# Designing a minibinder for a kinase-like protein

The surface covered by this binder combines exposed β-strands, their connecting loops and a neighbouring helical patch. It belongs to a kinase-like protein from Gloeophyllaceae, shown here as what may be a single domain.

Target sequence: MNHRNVLQCYGLCWNFGPFPGLVIPFCENGNILQYLSRHPDVDRVQLLIEVSAGLQYLHSNDVVHGDLRACNILIDQQGTPRLSDTGLCYVLSEADFTRISTGGVCRWTAPEVLLDESIEIPFTSRSDIYAFGMTILEVFTGQIPFHHIRQDSAVIFAVIGGARPHRSEGQMDDSIWEIIESCWATNPKDRPNASVVHRWLSCILSQQLFAHPGF

Starting binder, 90 residues: MSQRETAADQLAALMPDEPVALIINFLPPDPDDPNIRYIRILVLSLDGEVLRDLTITITIDEDGEVDVTVTEDDDPPDVSELDIELLDLQ

Co-folded model of the target and the binder:
Amino acid sequence: MNHRNVLQCYGLCWNFGPFPGLVIPFCENGNILQYLSRHPDVDRVQLLIEVSAGLQYLHSNDVVHGDLRACNILIDQQGTPRLSDTGLCYVLSEADFTRISTGGVCRWTAPEVLLDESIEIPFTSRSDIYAFGMTILEVFTGQIPFHHIRQDSAVIFAVIGGARPHRSEGQMDDSIWEIIESCWATNPKDRPNASVVHRWLSCILSQQLFAHPGF
Amino acid sequence: MSQRETAADQLAALMPDEPVALIINFLPPDPDDPNIRYIRILVLSLDGEVLRDLTITITIDEDGEVDVTVTEDDDPPDVSELDIELLDLQ
Repeated sequence: MNHRNVLQCYGLCWNFGPFPGLVIPFCENGNILQYLSRHPDVDRVQLLIEVSAGLQYLHSNDVVHGDLRACNILIDQQGTPRLSDTGLCYVLSEADFTRISTGGVCRWTAPEVLLDESIEIPFTSRSDIYAFGMTILEVFTGQIPFHHIRQDSAVIFAVIGGARPHRSEGQMDDSIWEIIESCWATNPKDRPNASVVHRWLSCILSQQLFAHPGF
Repeated sequence: MSQRETAADQLAALMPDEPVALIINFLPPDPDDPNIRYIRILVLSLDGEVLRDLTITITIDEDGEVDVTVTEDDDPPDVSELDIELLDLQ
């Protein structure tokens, strides 16, 4: 599989440990949050359009990402976002080492996946869209979903009960918030697919450029 | 003359203009202290030369605090010592 917004593993390297090493491109700008903190003038909507294109590519090939969150969106030398298929690259970014051993991905996990005890393959393209809604929130706030709730178990309980993160004043336009809310709809069938989210983000960028230059 | 120079050449052809490939190996926990983890990273140039040989040491203390140190080996391996198997890209 090859797409400009998906990180490609080039190969394996044997004989340098008990497990094979992964040969990957070096994304020197780290993950999307690190990149934005160092380049605050970069348009978040433009990056998210490209992320959604990568997700659309995966889904059009019947590939579910299964771990979509900001730390798995790496930025290459040209400033292009690339979906990573694992948490490998957050190690290079130094941002989330604490999540290697303890952190669950529950804050990005759709409620039907959290509840599913009987399905061998619980992630779907629709649970990826739920995670993408949480990722858009991360990109605009710089914080993980439910950052005021310390315990993952409390987050799981809240999400199953229908709770979602609260909107903080002044962090994003209404149109971005509406996309986030559509992505994390409780019923998976009410969530947009990746191509719809891509179209919505593209429309927002066009409106921003003609109505209000910059922030 | 080293065998598999073509594998290194193939890797270089897949890279952009910068030294842009990494080999990342997640090593097992320290045998004497399971709270210590190691990640080895080799930085490869477009020429197929290993530029950097880094080890990230991750230590988790009793309070759950994470300490990260990066060390560098001044004598990185020659690329001919690596057994690289390129995947079929799609």

Every structure and outcome below is computational, with each verdict coming from a prediction of the interface and none from an experiment. Mutations are always in the binder, and each mutant is compared with the parent sequence, meaning the best design so far.

## The paired strands and nearby loops

Problem: Leucine 22, in strand 1, pairs backbones with target Ile24 and rests on target Phe26, while loop proline 28 touches target Pro18. Is predicted binding worse or better with leucine 22 to phenylalanine and proline 28 to serine?

Solution: Worse. The mutant has no reliable pose. An aromatic ring may crowd position 22, although the two mutations cannot be separated.

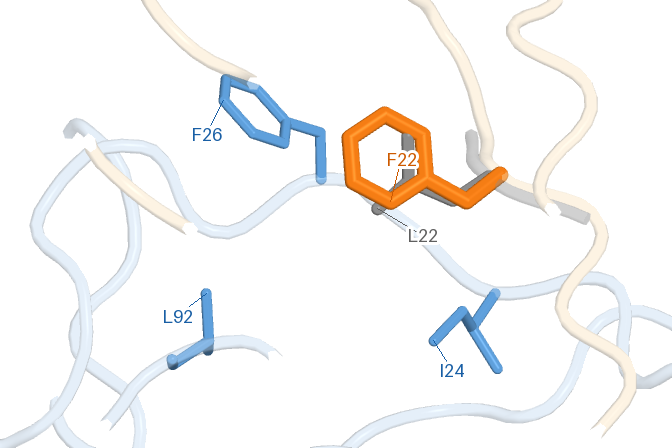
Leucine 22 to phenylalanine near target Ile24, Phe26 and Leu92, with the old side chain gray, the new one orange and the target's residues blue. Each close-up shows one of several predicted models, with close polar atoms joined by dashes; a bond that most other predictions lack is treated as absent in the text.

Problem: Alanine 21 grazes target Ile24, Pro25 and Phe26, and isoleucine 84, in strand 5, sits against target Cys13. Do alanine 21 to methionine and isoleucine 84 to valine make a better binder in the model?

Solution: No, it is no different. Binder Met21 packs against target Tyr10, Ile24 and Pro25, and binder Val84 keeps its contact, but binder Ile58 leaves target Phe97. Gains and losses may cancel.

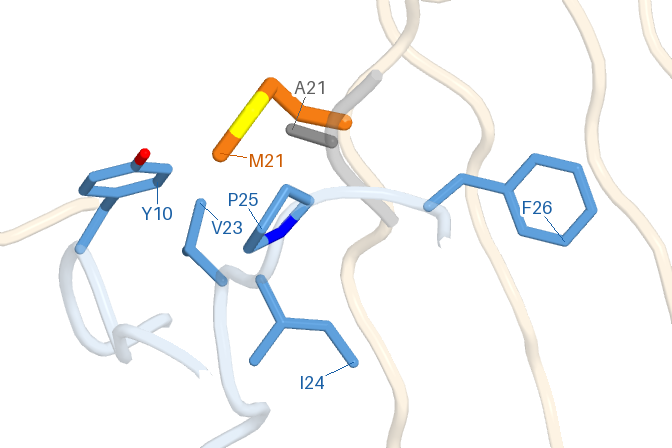
Alanine 21 to methionine, with target Tyr10, Ile24, Pro25 and Phe26.

Problem: Loop glutamate 18 has no lasting target contact, and glutamine 90 only brushes target Asn2. What is the computed outcome of glutamate 18 to proline with glutamine 90 to alanine?

Solution: No meaningful shift. Neither new residue steadily engages the target, so both positions seem peripheral.

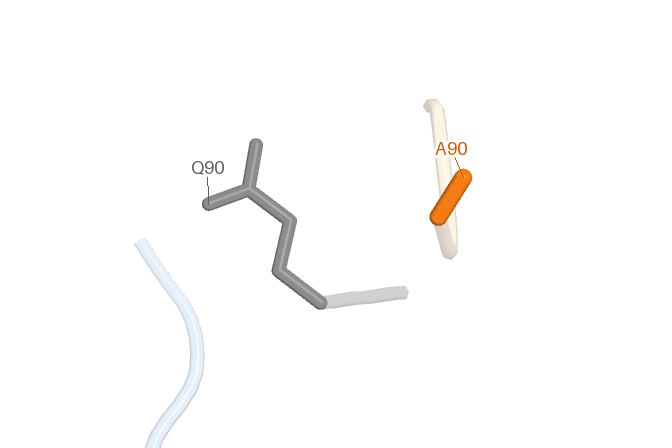
Glutamine 90 to alanine, with the old binder laid onto the new pose and no target residue near enough to draw.

Problem: Leucine 22 meets target Ile24 and Phe26, and valine 68, in strand 4, lies against target Phe97. Would a mutant with leucine 22 to alanine and valine 68 to threonine be preferred over the parent sequence?

Solution: No, neither is predicted to bind better. Binder Ala22 retains the backbone bond and the packing, while binder Thr68 and Ile58 lose target Phe97. A small nonpolar side chain apparently suffices at 22.

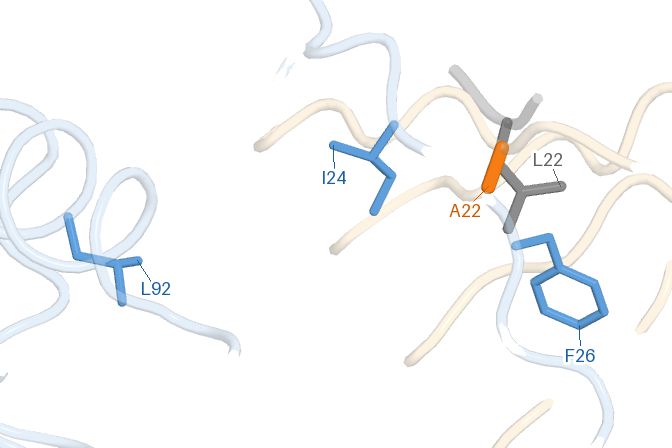
Leucine 22 to alanine beside target Ile24, Phe26 and Leu92.

Problem: Isoleucine 84 covers target Cys13, while glutamate 85 pairs backbones with target Leu12 and hydrogen-bonds to target Trp14. True or false: isoleucine 84 to glutamine with glutamate 85 to tryptophan would outperform the parent sequence.

Solution: False, it is predicted to underperform. No dependable pose emerges. A polar amide may suit the cysteine patch poorly, or the bulky tryptophan may disturb the strand pairing.

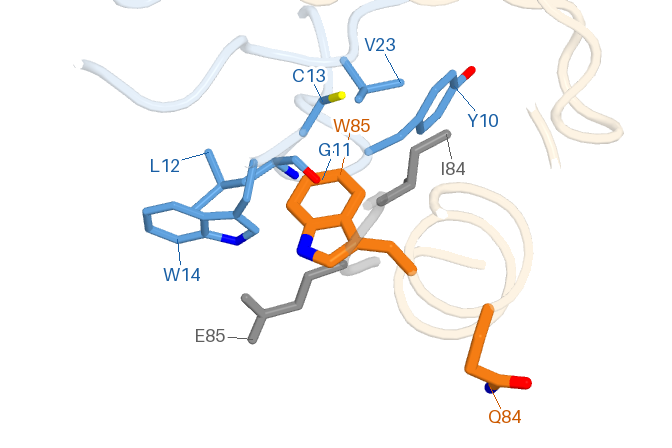
Isoleucine 84 to glutamine and glutamate 85 to tryptophan, laid onto the earlier design's pose beside target Leu12, Cys13 and Trp14.

## The rim of the interface

Problem: Arginine 40, in strand 2, leans on target Phe16, and loop aspartate 83 packs and forms backbone bonds with target Trp14 and Asn15. Do arginine 40 to methionine and aspartate 83 to lysine improve modelled binding?

Solution: No, it is neither better nor worse. Binder Met40 touches target Phe16 and Gly17, and binder Lys83 holds target Trp14 but releases Asn15. Nearby contacts reshuffle, and neither original charge appears essential.

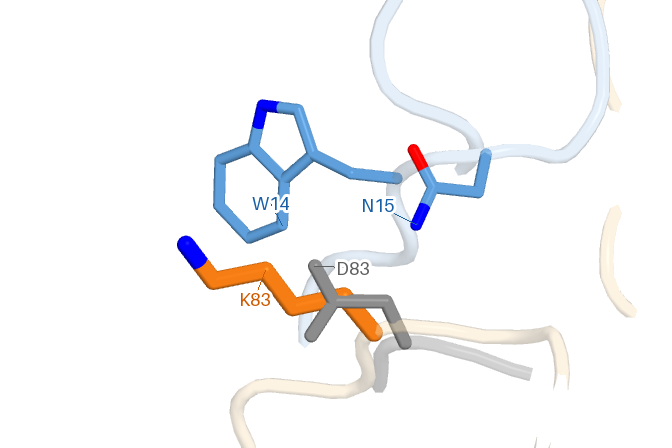
Aspartate 83 to lysine, with target Trp14 and Asn15.

Problem: Proline 28 touches target Pro18, and the backbone of loop glutamate 81 bonds to target Asn15. Is predicted binding worse or better with proline 28 to lysine and glutamate 81 to alanine?

Solution: Neither; it is unchanged. Binder Lys28 still reaches target Pro18, though binder Ala81 only skims target Asn15. Proline's dispensability points toward position 22 as the first mutant's trouble.

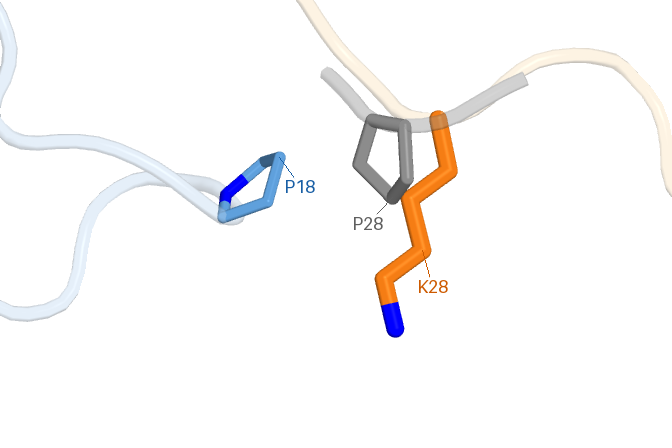
Proline 28 to lysine next to target Pro18.

Problem: Leucine 14, in the helix, makes no steady target contact, whereas loop leucine 89 rests on target Gln8 and Tyr10. Do leucine 14 to tryptophan and leucine 89 to histidine give a better computed binder?

Solution: No, an equivalent one. Binder Trp14 finds no partner, and binder His89 scarcely reaches target Gln8. Packing at this tail seems to matter little.

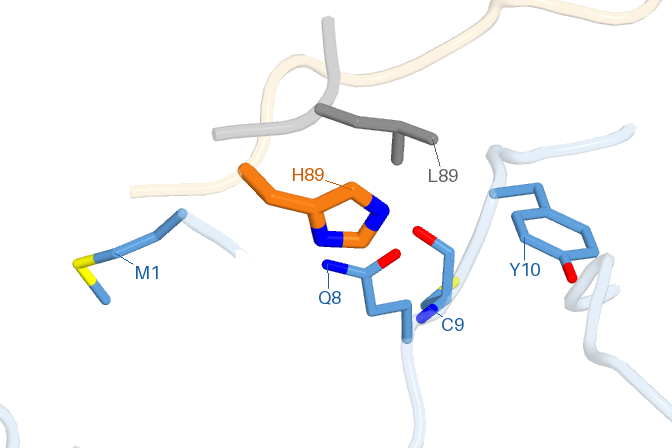
Leucine 89 to histidine near target Gln8, Cys9 and Tyr10.

Problem: Phenylalanine 26, in strand 1, grazes target Phe19 and Leu88, and leucine 86 grazes target Tyr10 and Gly11. What is the predicted outcome of phenylalanine 26 to asparagine with leucine 86 to alanine?

Solution: No real change. Binder Asn26 brushes target Phe19, and binder Ala86 keeps its faint contacts. There was probably little packing to lose.

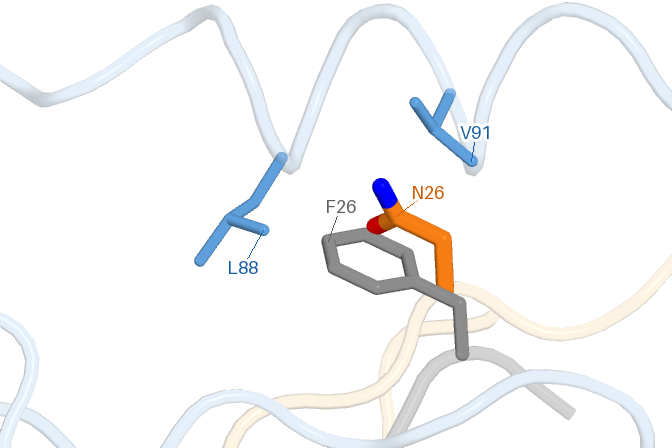
Phenylalanine 26 to asparagine, with target Leu88 and Val91.

Problem: Isoleucine 23 sits on target Cys13, Gly21 and Val23, while isoleucine 39, in strand 2, hardly reaches target Val91. Would isoleucine 23 to threonine with isoleucine 39 to proline be preferred over the parent sequence?

Solution: No, the predictions favor neither. Binder Thr23 packs on target Cys13, Phe16 and Val23, and binder Pro39 meets target Val91. The threonine also bonds to target Leu22's backbone, perhaps replacing the bond that binder Ile24 loses there.

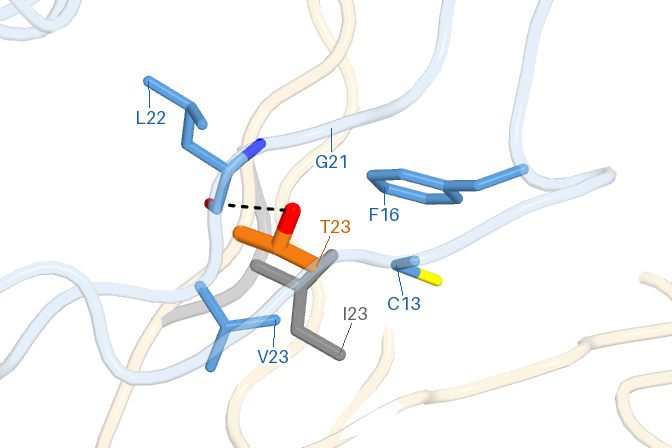
Isoleucine 23 to threonine among target Cys13, Phe16, Leu22 and Val23.

Problem: Leucine 87, in strand 5, pairs backbones with target Tyr10 and packs against target Tyr10 and Gly11. True or false: leucine 87 to lysine would outperform the parent sequence.

Solution: False, the two tie in the model. Binder Lys87 loses target Gly11 but keeps both interactions with Tyr10, which binder Leu86 now also touches. Lysine's hydrocarbon stem can presumably stand in for leucine.

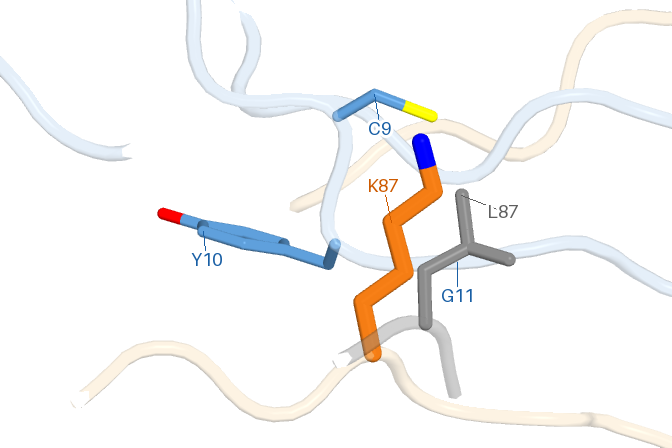
Leucine 87 to lysine beside target Cys9, Tyr10 and Gly11.

## The helical patch and adjoining strands

Problem: Helix leucine 11 lacks a steady target contact. Asparagine 25 bonds to the backbone of target Phe16 and Phe19 and packs on target Phe16 and Gly21. Do leucine 11 to phenylalanine and asparagine 25 to serine improve predicted binding?

Solution: Yes, and this mutant becomes the parent sequence. Binder Phe11 reaches target Phe26, Val91 and Leu92, and binder Ala8 gains a backbone bond to target Val91. Binder Ser25 keeps only the packing on target Phe16. Covering a hydrophobic patch plausibly explains the gain, though neither mutation is tested alone.

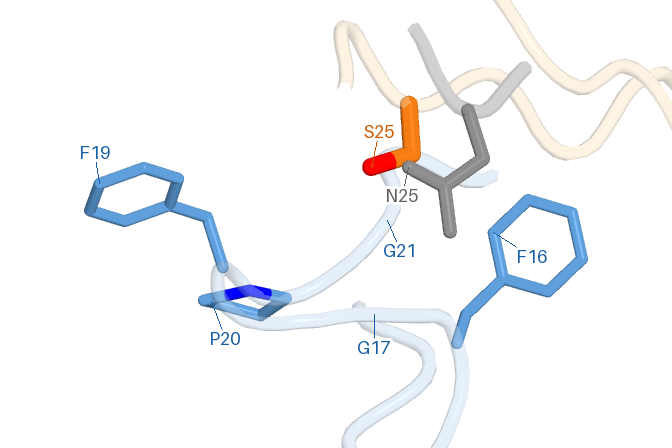
Asparagine 25 to serine, with target Phe16, Phe19, Pro20 and Gly21.

Problem: Leucine 22 pairs with target Ile24 and now packs on target Phe26 and Leu88, while phenylalanine 26 lies on target Thr86 and Gly87. Is modelled binding worse or better with leucine 22 to lysine and phenylalanine 26 to methionine?

Solution: Much worse. The complex has no trustworthy pose. Burying a charge at 22 is a likely cost, although the methionine may contribute.

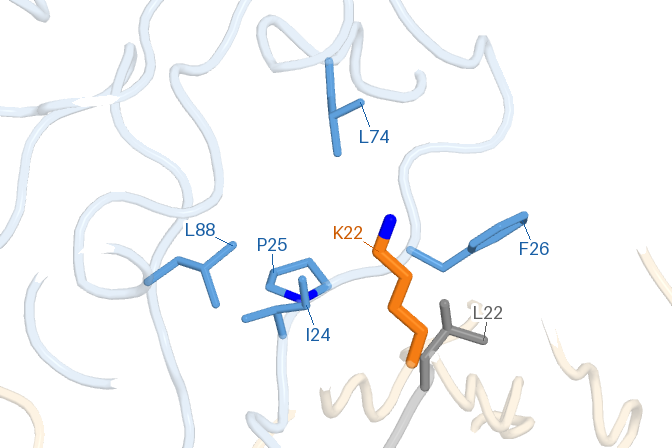
Leucine 22 to lysine among target Ile24, Phe26, Leu74 and Leu88.

Problem: Leucine 22 has those same partners, and loop leucine 82 touches target Cys13. Do leucine 22 to arginine and leucine 82 to lysine make a better binder by prediction?

Solution: No, a far worse one, again without a reliable pose. Both mutations put charge against nonpolar surface. With alanine tolerated, but phenylalanine, lysine and arginine all appearing in poorer mutants, position 22 seems to need a modest, nonpolar side chain.

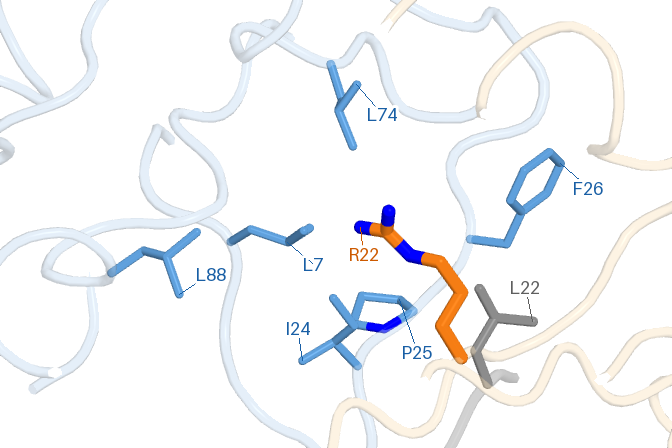
Leucine 22 to arginine near target Ile24, Phe26, Leu74 and Leu88.

Problem: Phenylalanine 26 rests on target Thr86 and Gly87. What is the computed outcome of phenylalanine 26 to tryptophan?

Solution: An improvement, which is carried forward. Binder Trp26 packs against target Tyr90, and binder Ser25 gains a hydrogen bond to target Pro20's backbone. This mutation stands alone, so it earns the credit. The larger ring probably reaches aromatic surface that phenylalanine misses, which would also explain why the earlier asparagine cost nothing evident.

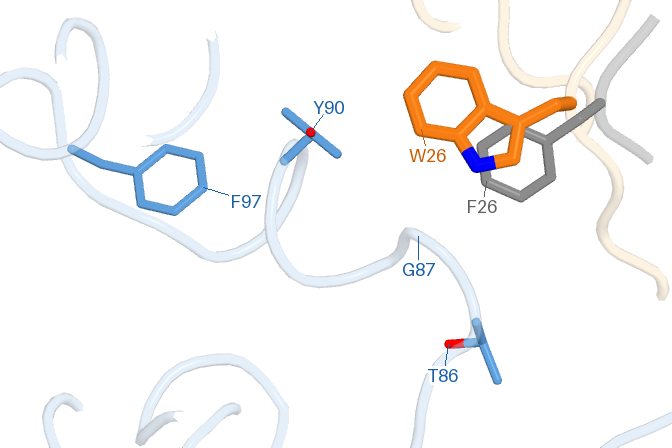
Phenylalanine 26 to tryptophan, with target Thr86, Gly87, Tyr90 and Phe97.

Problem: Isoleucine 84 packs on target Cys13, and leucine 86 skims target Tyr10 and Gly11. Would isoleucine 84 to lysine with leucine 86 to phenylalanine be preferred over the parent sequence?

Solution: No, the parent sequence is predicted to bind far better. Binder Phe86 finds target Val23, but binder Lys84 scarcely meets target Leu12 and Cys13, and nearby hydrogen bonds to target Trp14 and Asn15 disappear. Taken with the valine and glutamine mutants, this suggests that 84 should stay hydrophobic, though the phenylalanine may share the blame.

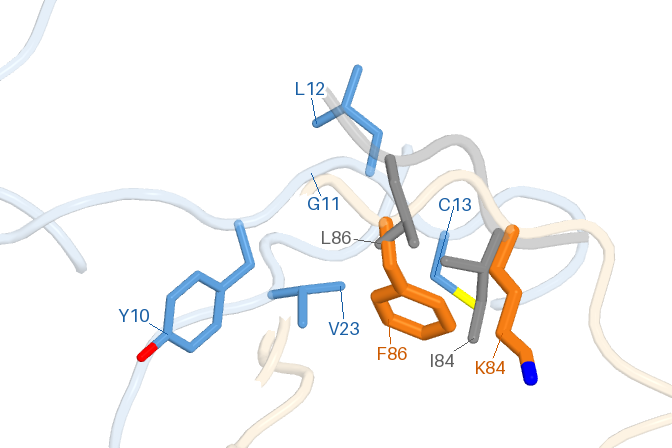
Isoleucine 84 to lysine and leucine 86 to phenylalanine near target Tyr10, Leu12, Cys13 and Val23.

Problem: Isoleucine 24 pairs backbones with target Leu22 and packs on target Ile24, Thr86 and Leu88, while isoleucine 39 brushes target Gly87 and Tyr90. True or false: isoleucine 24 to valine with isoleucine 39 to tyrosine would outperform the parent sequence.

Solution: False, it underperforms in the model. Binder Val24 loses target Thr86 and Leu88. Binder Tyr39 settles on target Gly87 and Tyr90, while binder Trp26 shifts from Tyr90 to target Leu22 and Thr86. The valine may underfill its site, or the tyrosine may displace the tryptophan.

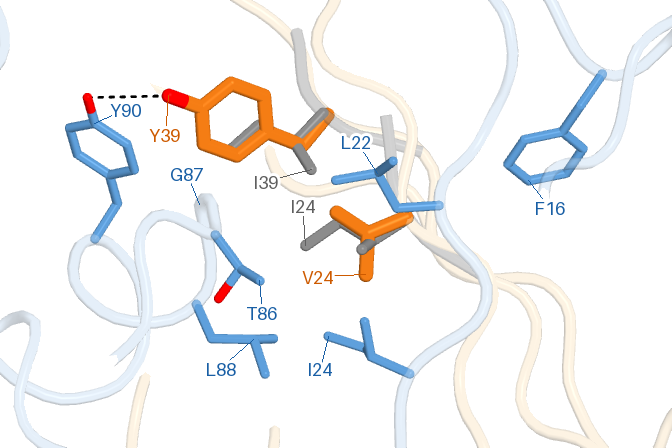
Isoleucine 24 to valine and isoleucine 39 to tyrosine, with target Ile24, Thr86, Leu88 and Tyr90.

Problem: Helix alanine 12 has no lasting target contact, and leucine 87 engages target Tyr10 and Gly11. Do alanine 12 to phenylalanine and leucine 87 to phenylalanine improve predicted binding?

Solution: Yes, and both are kept. Binder Phe12 packs against target Phe26, Gly30 and Leu92. Binder Phe87 preserves the backbone pairing and spreads across target Cys9, Tyr10, Gly11 and Leu12. Either ring, or both, could help by covering more surface.

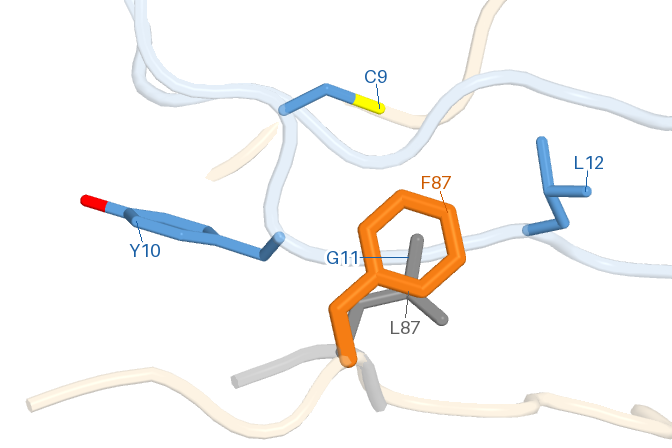
Leucine 87 to phenylalanine over target Cys9, Tyr10, Gly11 and Leu12.

## The whole interface

That mutant is the best design overall, carrying Phe11, Phe12, Ser25, Trp26 and Phe87. Its modelled interface is confident, and it is predicted to bind far better than the starting binder.

Final sequence: MSQRETAADQFFALMPDEPVALIISWLPPDPDDPNIRYIRILVLSLDGEVLRDLTITITIDEDGEVDVTVTEDDDPPDVSELDIELFDLQ

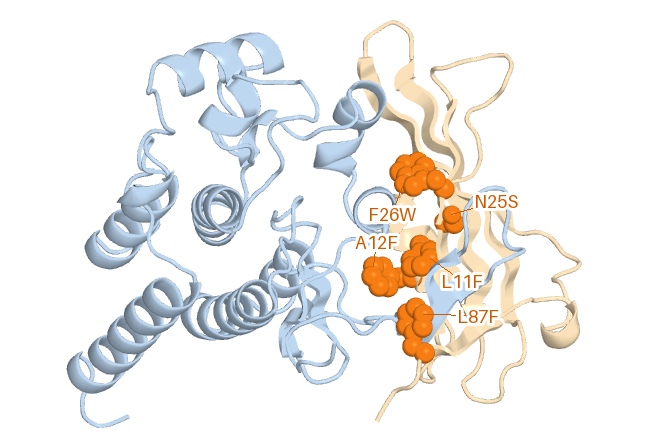
The final complex, with the target pale blue, the binder pale orange and the side chains that differ from the start as orange spheres.

The predictions favor a binder that pairs backbones with the target along both strand 1 and strand 5, through binder positions 20, 22 and 24 and positions 83, 85 and 87. They favor leucine or alanine at binder position 22, isoleucine at 24, and isoleucine or valine at 84, over target Cys13.

Around this core, they favor aromatic side chains that reach the target: tryptophan at 26 against target Tyr90 and Ile100 and, with less certain individual credit, phenylalanines at 11 and 12 on target Phe26 and Leu92 and at 87 along the target's strand. Binder positions 14, 18, 89 and 90 appear forgiving. The predictions argue against charge or extra bulk at 22 and polar side chains at 84, and, more tentatively, against charge at 82 or a large ring at 39 that competes with binder Trp26.